Client: What is the target?

Consultant: It is a bacterial protein of the C_GCAxxG_C_C family, or possibly one domain of it.

Client: These are the starting sequences.

Target: MGKVDQAVKCFCSGAACSQAIAATYAPDFGLAREQSMKLASGFAGGMRLGETCGAVTGAFMVLGLKFAGADCETRDGRDAVYAAVADFVRRFEQRNRVVICRELLGCDISTPDGARKANCEGLFRTICPNLVKDAAEILEEML

Binder, a 69-residue minibinder: SMAAIIERELMDTIMEYGMGDRKGGYEDAKKLRKLVKKLLKKEKNKKNRKVYKEALESLDVIIKEAENA

The two are predicted to dock like this:
Amino acid sequence: MGKVDQAVKCFCSGAACSQAIAATYAPDFGLAREQSMKLASGFAGGMRLGETCGAVTGAFMVLGLKFAGADCETRDGRDAVYAAVADFVRRFEQRNRVVICRELLGCDISTPDGARKANCEGLFRTICPNLVKDAAEILEEML
Amino acid sequence: SMAAIIERELMDTIMEYGMGDRKGGYEDAKKLRKLVKKLLKKEKNKKNRKVYKEALESLDVIIKEAENA
Repeated sequence: MGKVDQAVKCFCSGAACSQAIAATYAPDFGLAREQSMKLASGFAGGMRLGETCGAVTGAFMVLGLKFAGADCETRDGRDAVYAAVADFVRRFEQRNRVVICRELLGCDISTPDGARKANCEGLFRTICPNLVKDAAEILEEML
Repeated sequence: SMAAIIERELMDTIMEYGMGDRKGGYEDAKKLRKLVKKLLKKEKNKKNRKVYKEALESLDVIIKEAENA
């Protein structure tokens, strides 16, 4: 099973979208699966605010692990990460137009009404798996 | 208020089932449905009754989906 399918299966089995991406890809770059799950947990549901999609923020974690230089405390050590993040966002927006959870879903899941709409319409089972798939496919192109 | 508490608990349950621990969210949904049914039985305020009825509809979506999977 390829890593794209693994990430989507991980999400569909109940993991958050950020966890699905980070746990599938981060171990190749030195962060064990368990720690990746823990680190990514706070980014679920657009950081619980309906903001940037967890599949995107999970990808940013992986990009940091691969592209950050030895001295990532400096601009020089982060230049490749910033370029990779910008490239990822461009590719994701080409597929999905936006990166913000509430815009991707068409409702704000950080509110009671938005959460009920997402639940009633099955958006977590229809839209979100495709966002995880898109993020994973973009990572396959960039890693 | 109790209605506000139920709305918060419903939102947390929906998010847990949809984007977190699906099995745990299903168990939480069953517990919350039992509580909300009891609350609705005694509730007279029209606004609060509407909150409880909408919560039950949302919880039934979760429970039906999880039990049919």

Where do they meet?

Consultant: The site spans target residues I109 to R125, plus patches around C12 and G45. Binder helix 1 lies along target I109 to P112, A115, R116, N119 and F124. The following loop reaches target G45 and F124, helix 2 touches C12, and helix 3 meets R116, N119 and R125. All structures and binding effects here are computed predictions, not laboratory measurements.

Client: Taking the starting binder as the parent, what do I14F and G18A do together?

Consultant: The pair is predicted to be deleterious. In the parent's helix 1, I14 nestles against target A115, R116 and N119, while G18 grazes target F11 and F124. The variant has no reliable placement. Both swaps add bulk, so crowding is plausible, but neither can be singled out.

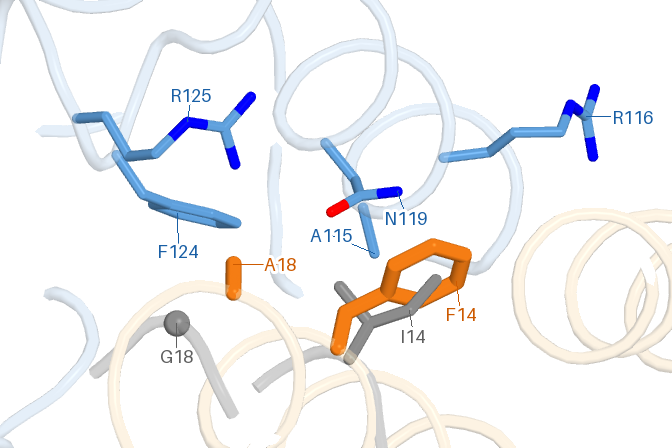
I14F and G18A near target A115, R116, N119 and F124, with old side chains gray, new ones orange and target residues blue. Only one of the repeated predictions is pictured each time, with dashes for its possible hydrogen bonds; the text counts only contacts that most of the models share.

Client: What about M11L, also in helix 1?

Consultant: It is predicted to be neutral. Binder M11 rests on target S110, T111 and P112. Leucine keeps S110 and T111 but loses P112, while binder M15 picks up target R48. Either hydrophobic side chain seems adequate, and the parent stays.

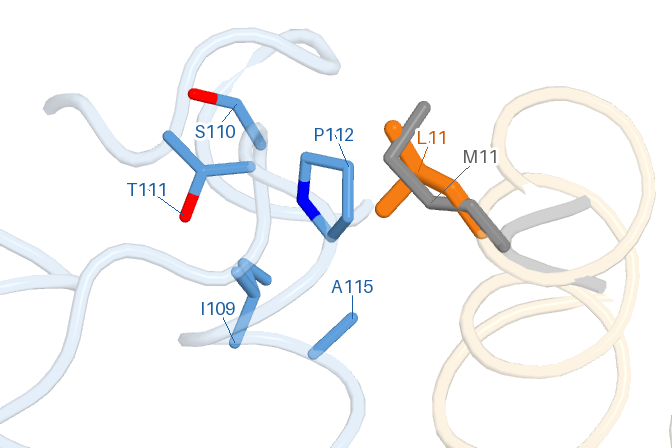
M11L beside target S110, T111 and P112.

Client: And I14E?

Consultant: This swap is expected to reduce affinity, and the model cannot place the variant with confidence. Glutamate might seem a partner for target R116, but isoleucine also covers target A115 and N119. Putting a charge into that close packing probably costs more than it returns.

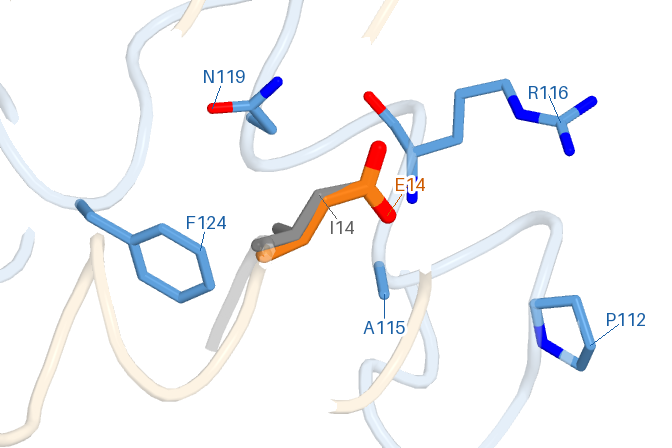
I14E among target A115, R116 and N119.

Client: How does S58Y fare in helix 3?

Consultant: The modelled interface deteriorates. Binder S58 hydrogen-bonds through its backbone to target N119, and the variant has no dependable pose. A backbone bond requires a close approach, which a tyrosine ring may obstruct.

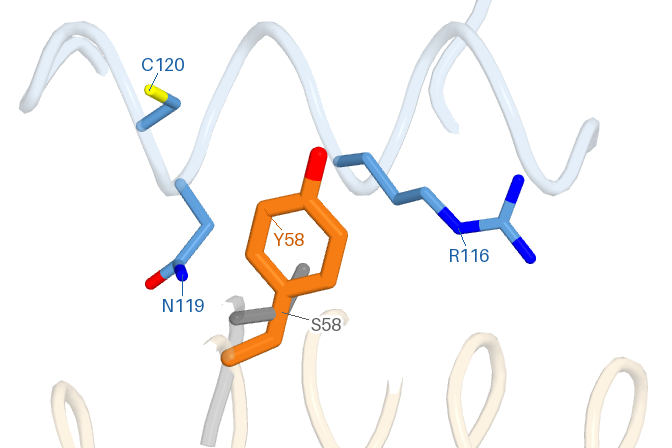
S58Y near target R116, N119 and C120.

Client: Suppose M15Y is combined with I62Y.

Consultant: That variant is predicted to bind more weakly. Binder M15 in helix 1 lies against target I109 and F124, and I62 in helix 3 just brushes target N119. With the tyrosines, no clear binding arrangement emerges. Rigid rings may fit poorly in place of these aliphatic chains, though either swap could be responsible.

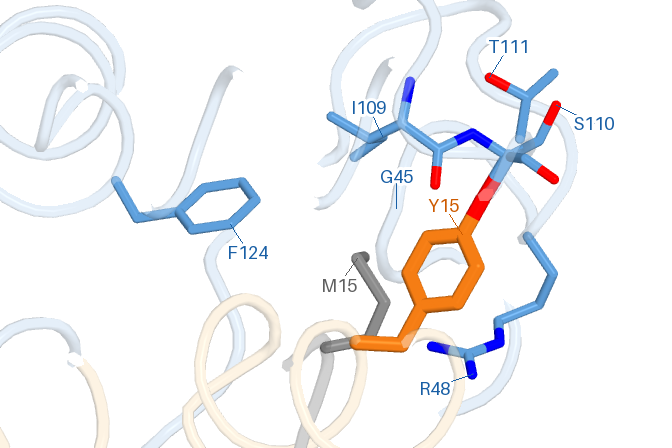
M15Y near target I109, S110 and F124.

Client: What happens with M19K and R22Q?

Consultant: Together they are expected to reduce affinity, leaving the pose uncertain. The binder's loop residue M19 contacts target G45 and F124. Its R22, in helix 2, hydrogen-bonds to the backbone of target C12 but sits near the like-charged target R125. Any relief of that repulsion may be outweighed by disturbing the bond or by putting lysine on a nonpolar patch.

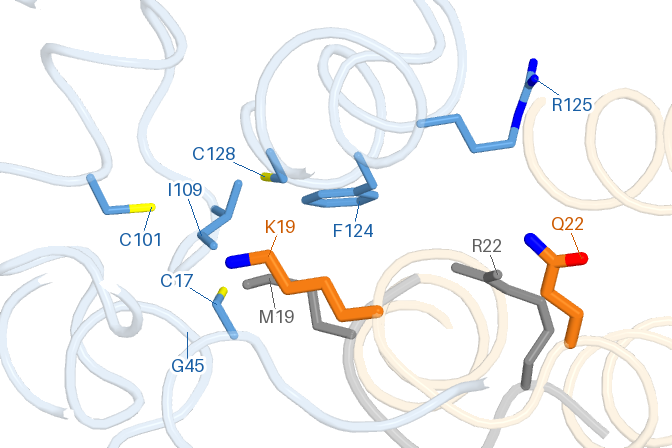
M19K and R22Q near target G45, F124 and R125.

Client: What about I62Q with E65Y?

Consultant: The prediction is deleterious, without a trustworthy pose. In helix 3, the parent's I62 lightly touches target N119, and E65 forms a salt bridge with target R125. The swaps remove a hydrophobic side chain and a charge pair, and either loss could matter.

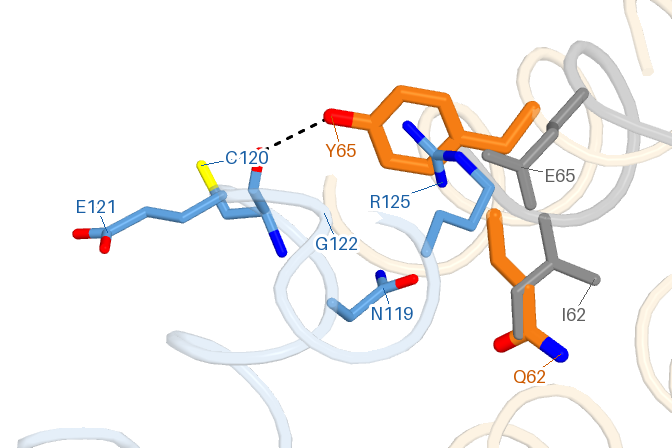
I62Q and E65Y near target N119 and R125.

Client: And M19Q by itself?

Consultant: It is predicted to be beneficial, and this variant becomes the parent. Where methionine only leans on target G45 and F124, glutamine hydrogen-bonds to the G45 backbone and lies against target F11 and F124. Binder G20 also gains a backbone-to-backbone bond with target G14. An uncharged amide of similar length seems to suit the exposed backbone here.

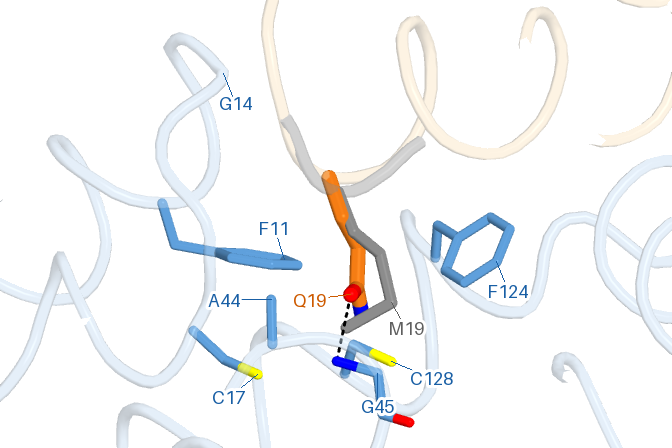
M19Q among target F11, G14, G45 and F124.

Client: What do G18H and V51I do on that parent?

Consultant: The modelled interface improves greatly, and both swaps are carried forward. Binder G18 offers only glancing contact with target F11 and F124, whereas histidine hydrogen-bonds to target N119 and rests against F124. Its ring can supply both a polar partner and a flat surface. Meanwhile binder Q19 trades target F124 for A16, and binder E7 comes near the like-charged target D113.

Binder position 51, in helix 3, has no lasting target contact with either residue. The contacts point to histidine, but an indirect contribution from V51I cannot be excluded.

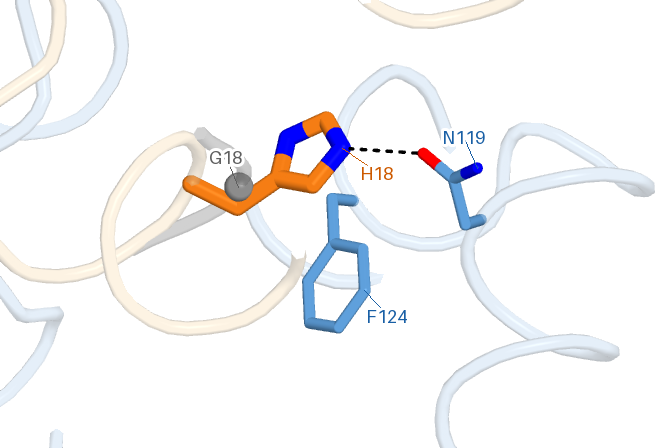
G18H beside target N119 and F124.

Client: Does R8Q change anything?

Consultant: It is predicted to be neutral, so the parent is kept. Neither arginine nor glutamine at this helix 1 position makes steady contact with the target.

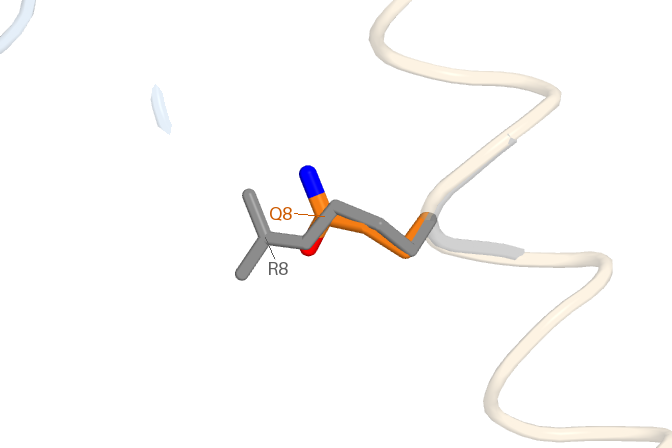
R8Q, with no target residue close enough to be drawn.

Client: And R8Q together with M11L?

Consultant: This variant is predicted to bind more tightly and becomes the parent. Binder Q8 still makes no steady contact. L11 keeps methionine's contacts with target S110, T111 and P112 but gives up A115. The contacts do not explain the gain. Each swap is predicted to be neutral alone, M11L on an earlier parent, so the credit stays with the pair.

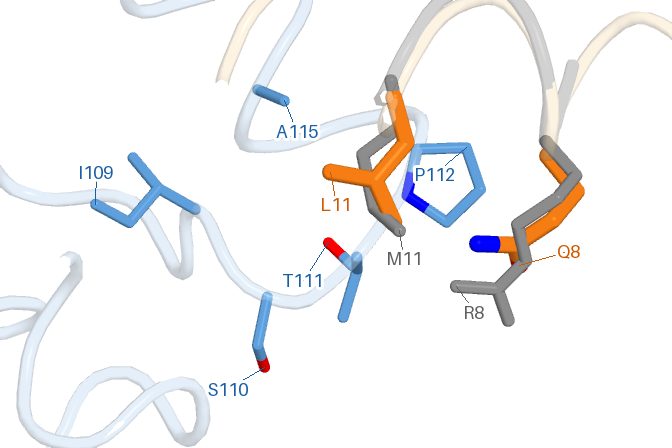
M11L and R8Q, with target S110, T111, P112 and A115.

Client: How about Q19V with E65Y?

Consultant: They are expected to reduce affinity sharply. Binder Q19 now sits against target A16, while valine only skims target F11, A16, A44 and F124. Binder Y65 lies against target R125, which E65 hardly reaches in this parent. Short, branched valine may fill the loop site poorly, but the tyrosine could also be at fault.

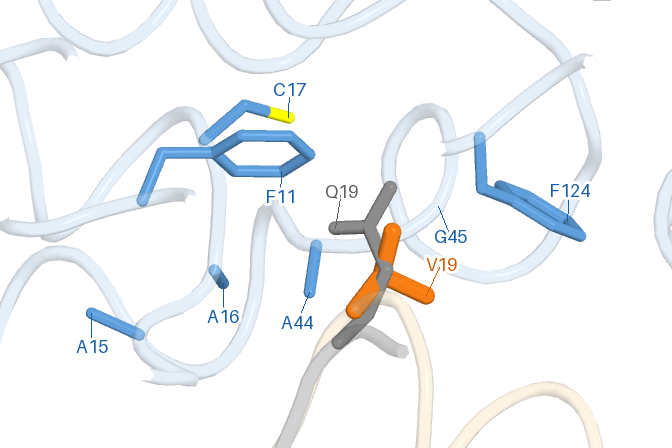
Q19V near target F11, A16, A44 and F124.

Client: What does E54A do in helix 3?

Consultant: The modelled interface fares about the same, and the parent stays. Binder E54 both touches target R116 and forms a salt bridge with it, while alanine keeps just the touch. The bridge apparently adds little, as is common for charge pairs exposed to water.

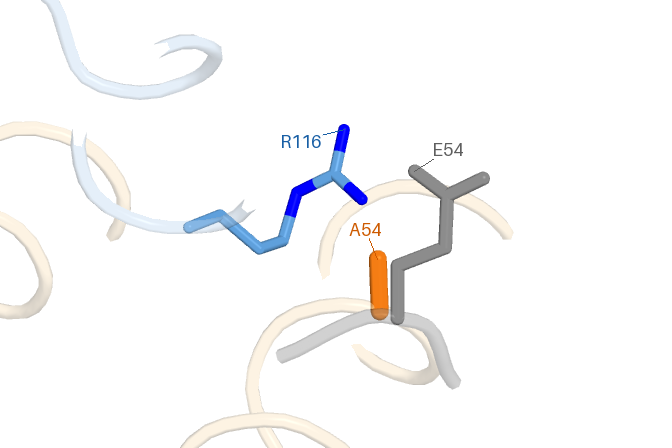
E54A beside target R116.

Client: What about E7Y with S58L?

Consultant: The pair is predicted to be strongly deleterious, with no credible pose. In helix 1, binder E7 rests on target P112 near the like-charged D113, while binder S58 holds its backbone bond to target N119. Removing the repulsion sounds helpful, but leucine may crowd that bond. This would agree with S58Y, although E7Y could contribute too.

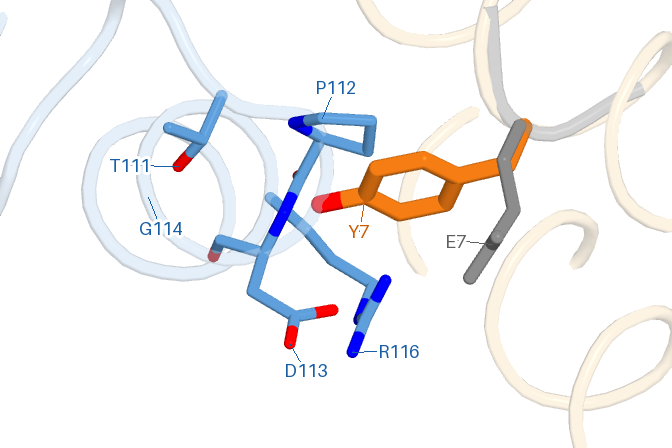
E7Y near target P112 and D113, with the variant laid onto the earlier design's pose.

Client: And Q19Y with I62L?

Consultant: The variant is predicted to bind more weakly. Binder Y19 extends beyond glutamine's contact with target A16 to F11, A44, G45, I109 and F124. Binder I14 also gains target F124, and S58 gains a hydrogen bond to target N119. However, L62 only grazes N119, where I62 sits firmly, and binder V61 loses N119 altogether. Looser helix 3 packing may outweigh the wider contact, though neither swap is isolated.

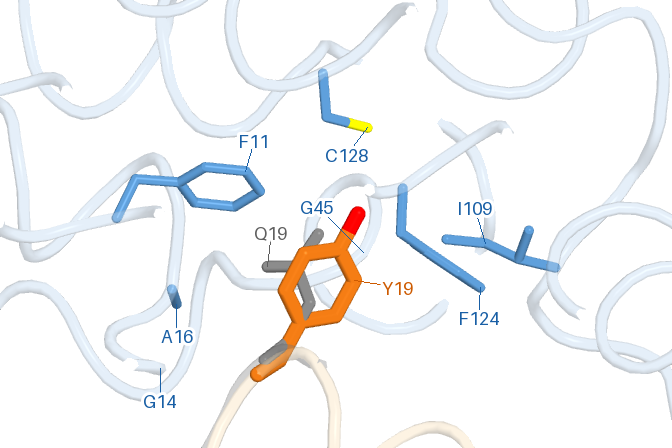
Q19Y among target F11, A16, G45, I109 and F124.

Client: How does E54D compare with the parent?

Consultant: It is predicted to be neutral and is not kept. The shorter aspartate still touches target R116 but loses the salt bridge. As with alanine, the bridge appears dispensable.

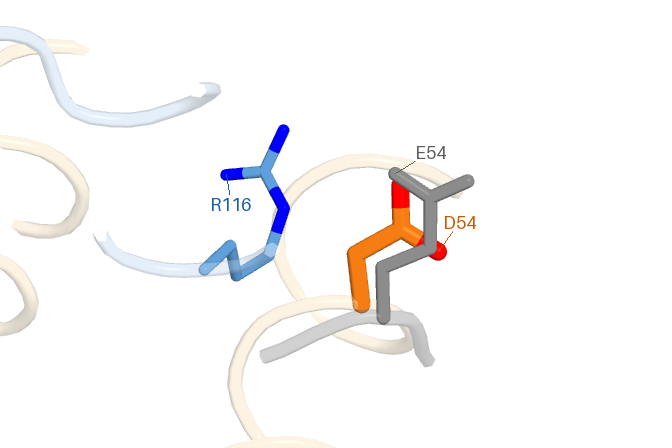
E54D beside target R116.

Client: What does I62F do?

Consultant: The modelled interface deteriorates severely. Binder I62 sits against target N119, and with phenylalanine the model finds no convincing placement. The ring is probably too large or the wrong shape for that spot.

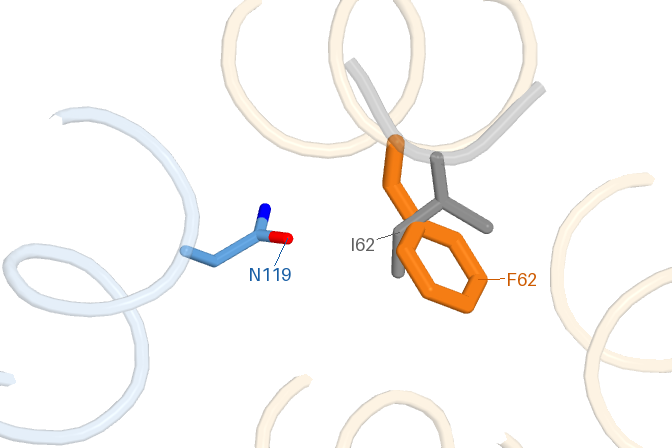
I62F beside target N119, with the variant laid onto the earlier design's pose.

Client: Which design comes out best overall?

Consultant: The one carrying R8Q, M11L, G18H, M19Q and V51I. It has a confidently modelled interface and is predicted to bind far more tightly than the start.

Its sequence is: SMAAIIEQELLDTIMEYHQGDRKGGYEDAKKLRKLVKKLLKKEKNKKNRKIYKEALESLDVIIKEAENA

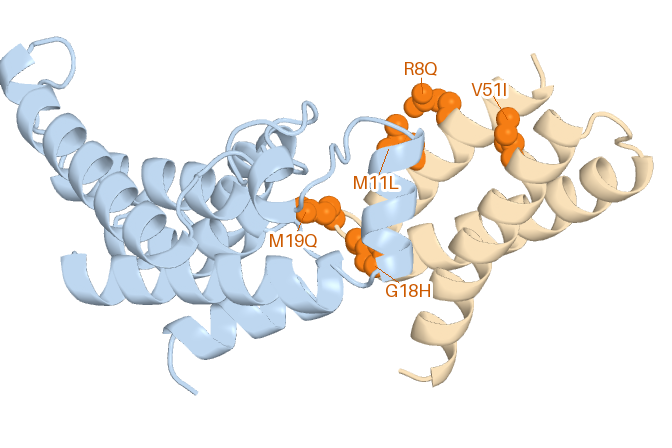
The whole final complex, with the target pale blue, the binder pale orange and side chains that differ from the start as orange spheres.

Client: So what does this target want from a binder?

Consultant: The predictions favor close packing around target N119, using binder I14, V61 and I62, with hydrogen bonds from H18 and the backbone of a small S58. H18 also covers target F124, though its predicted benefit comes paired with V51I. Aliphatic L11 and M15 suit the target stretch from I109 to P112. In the binder's loop, glutamine is favored at 19, against target A16, while G20 and the nearby R22 bond to the target backbone at G14 and C12. Binder position 54 is tolerant and needs no salt bridge.

The predictions argue against a negative charge at binder position 14 and aromatic rings at 58 or 62. Lysine, valine or tyrosine at 19, and aromatics at 7, 14, 15 or 65, also warrant caution, though that evidence comes only from paired swaps. Overall, they favor side chains that fit closely and satisfy the target's polar groups over those that simply touch more of it.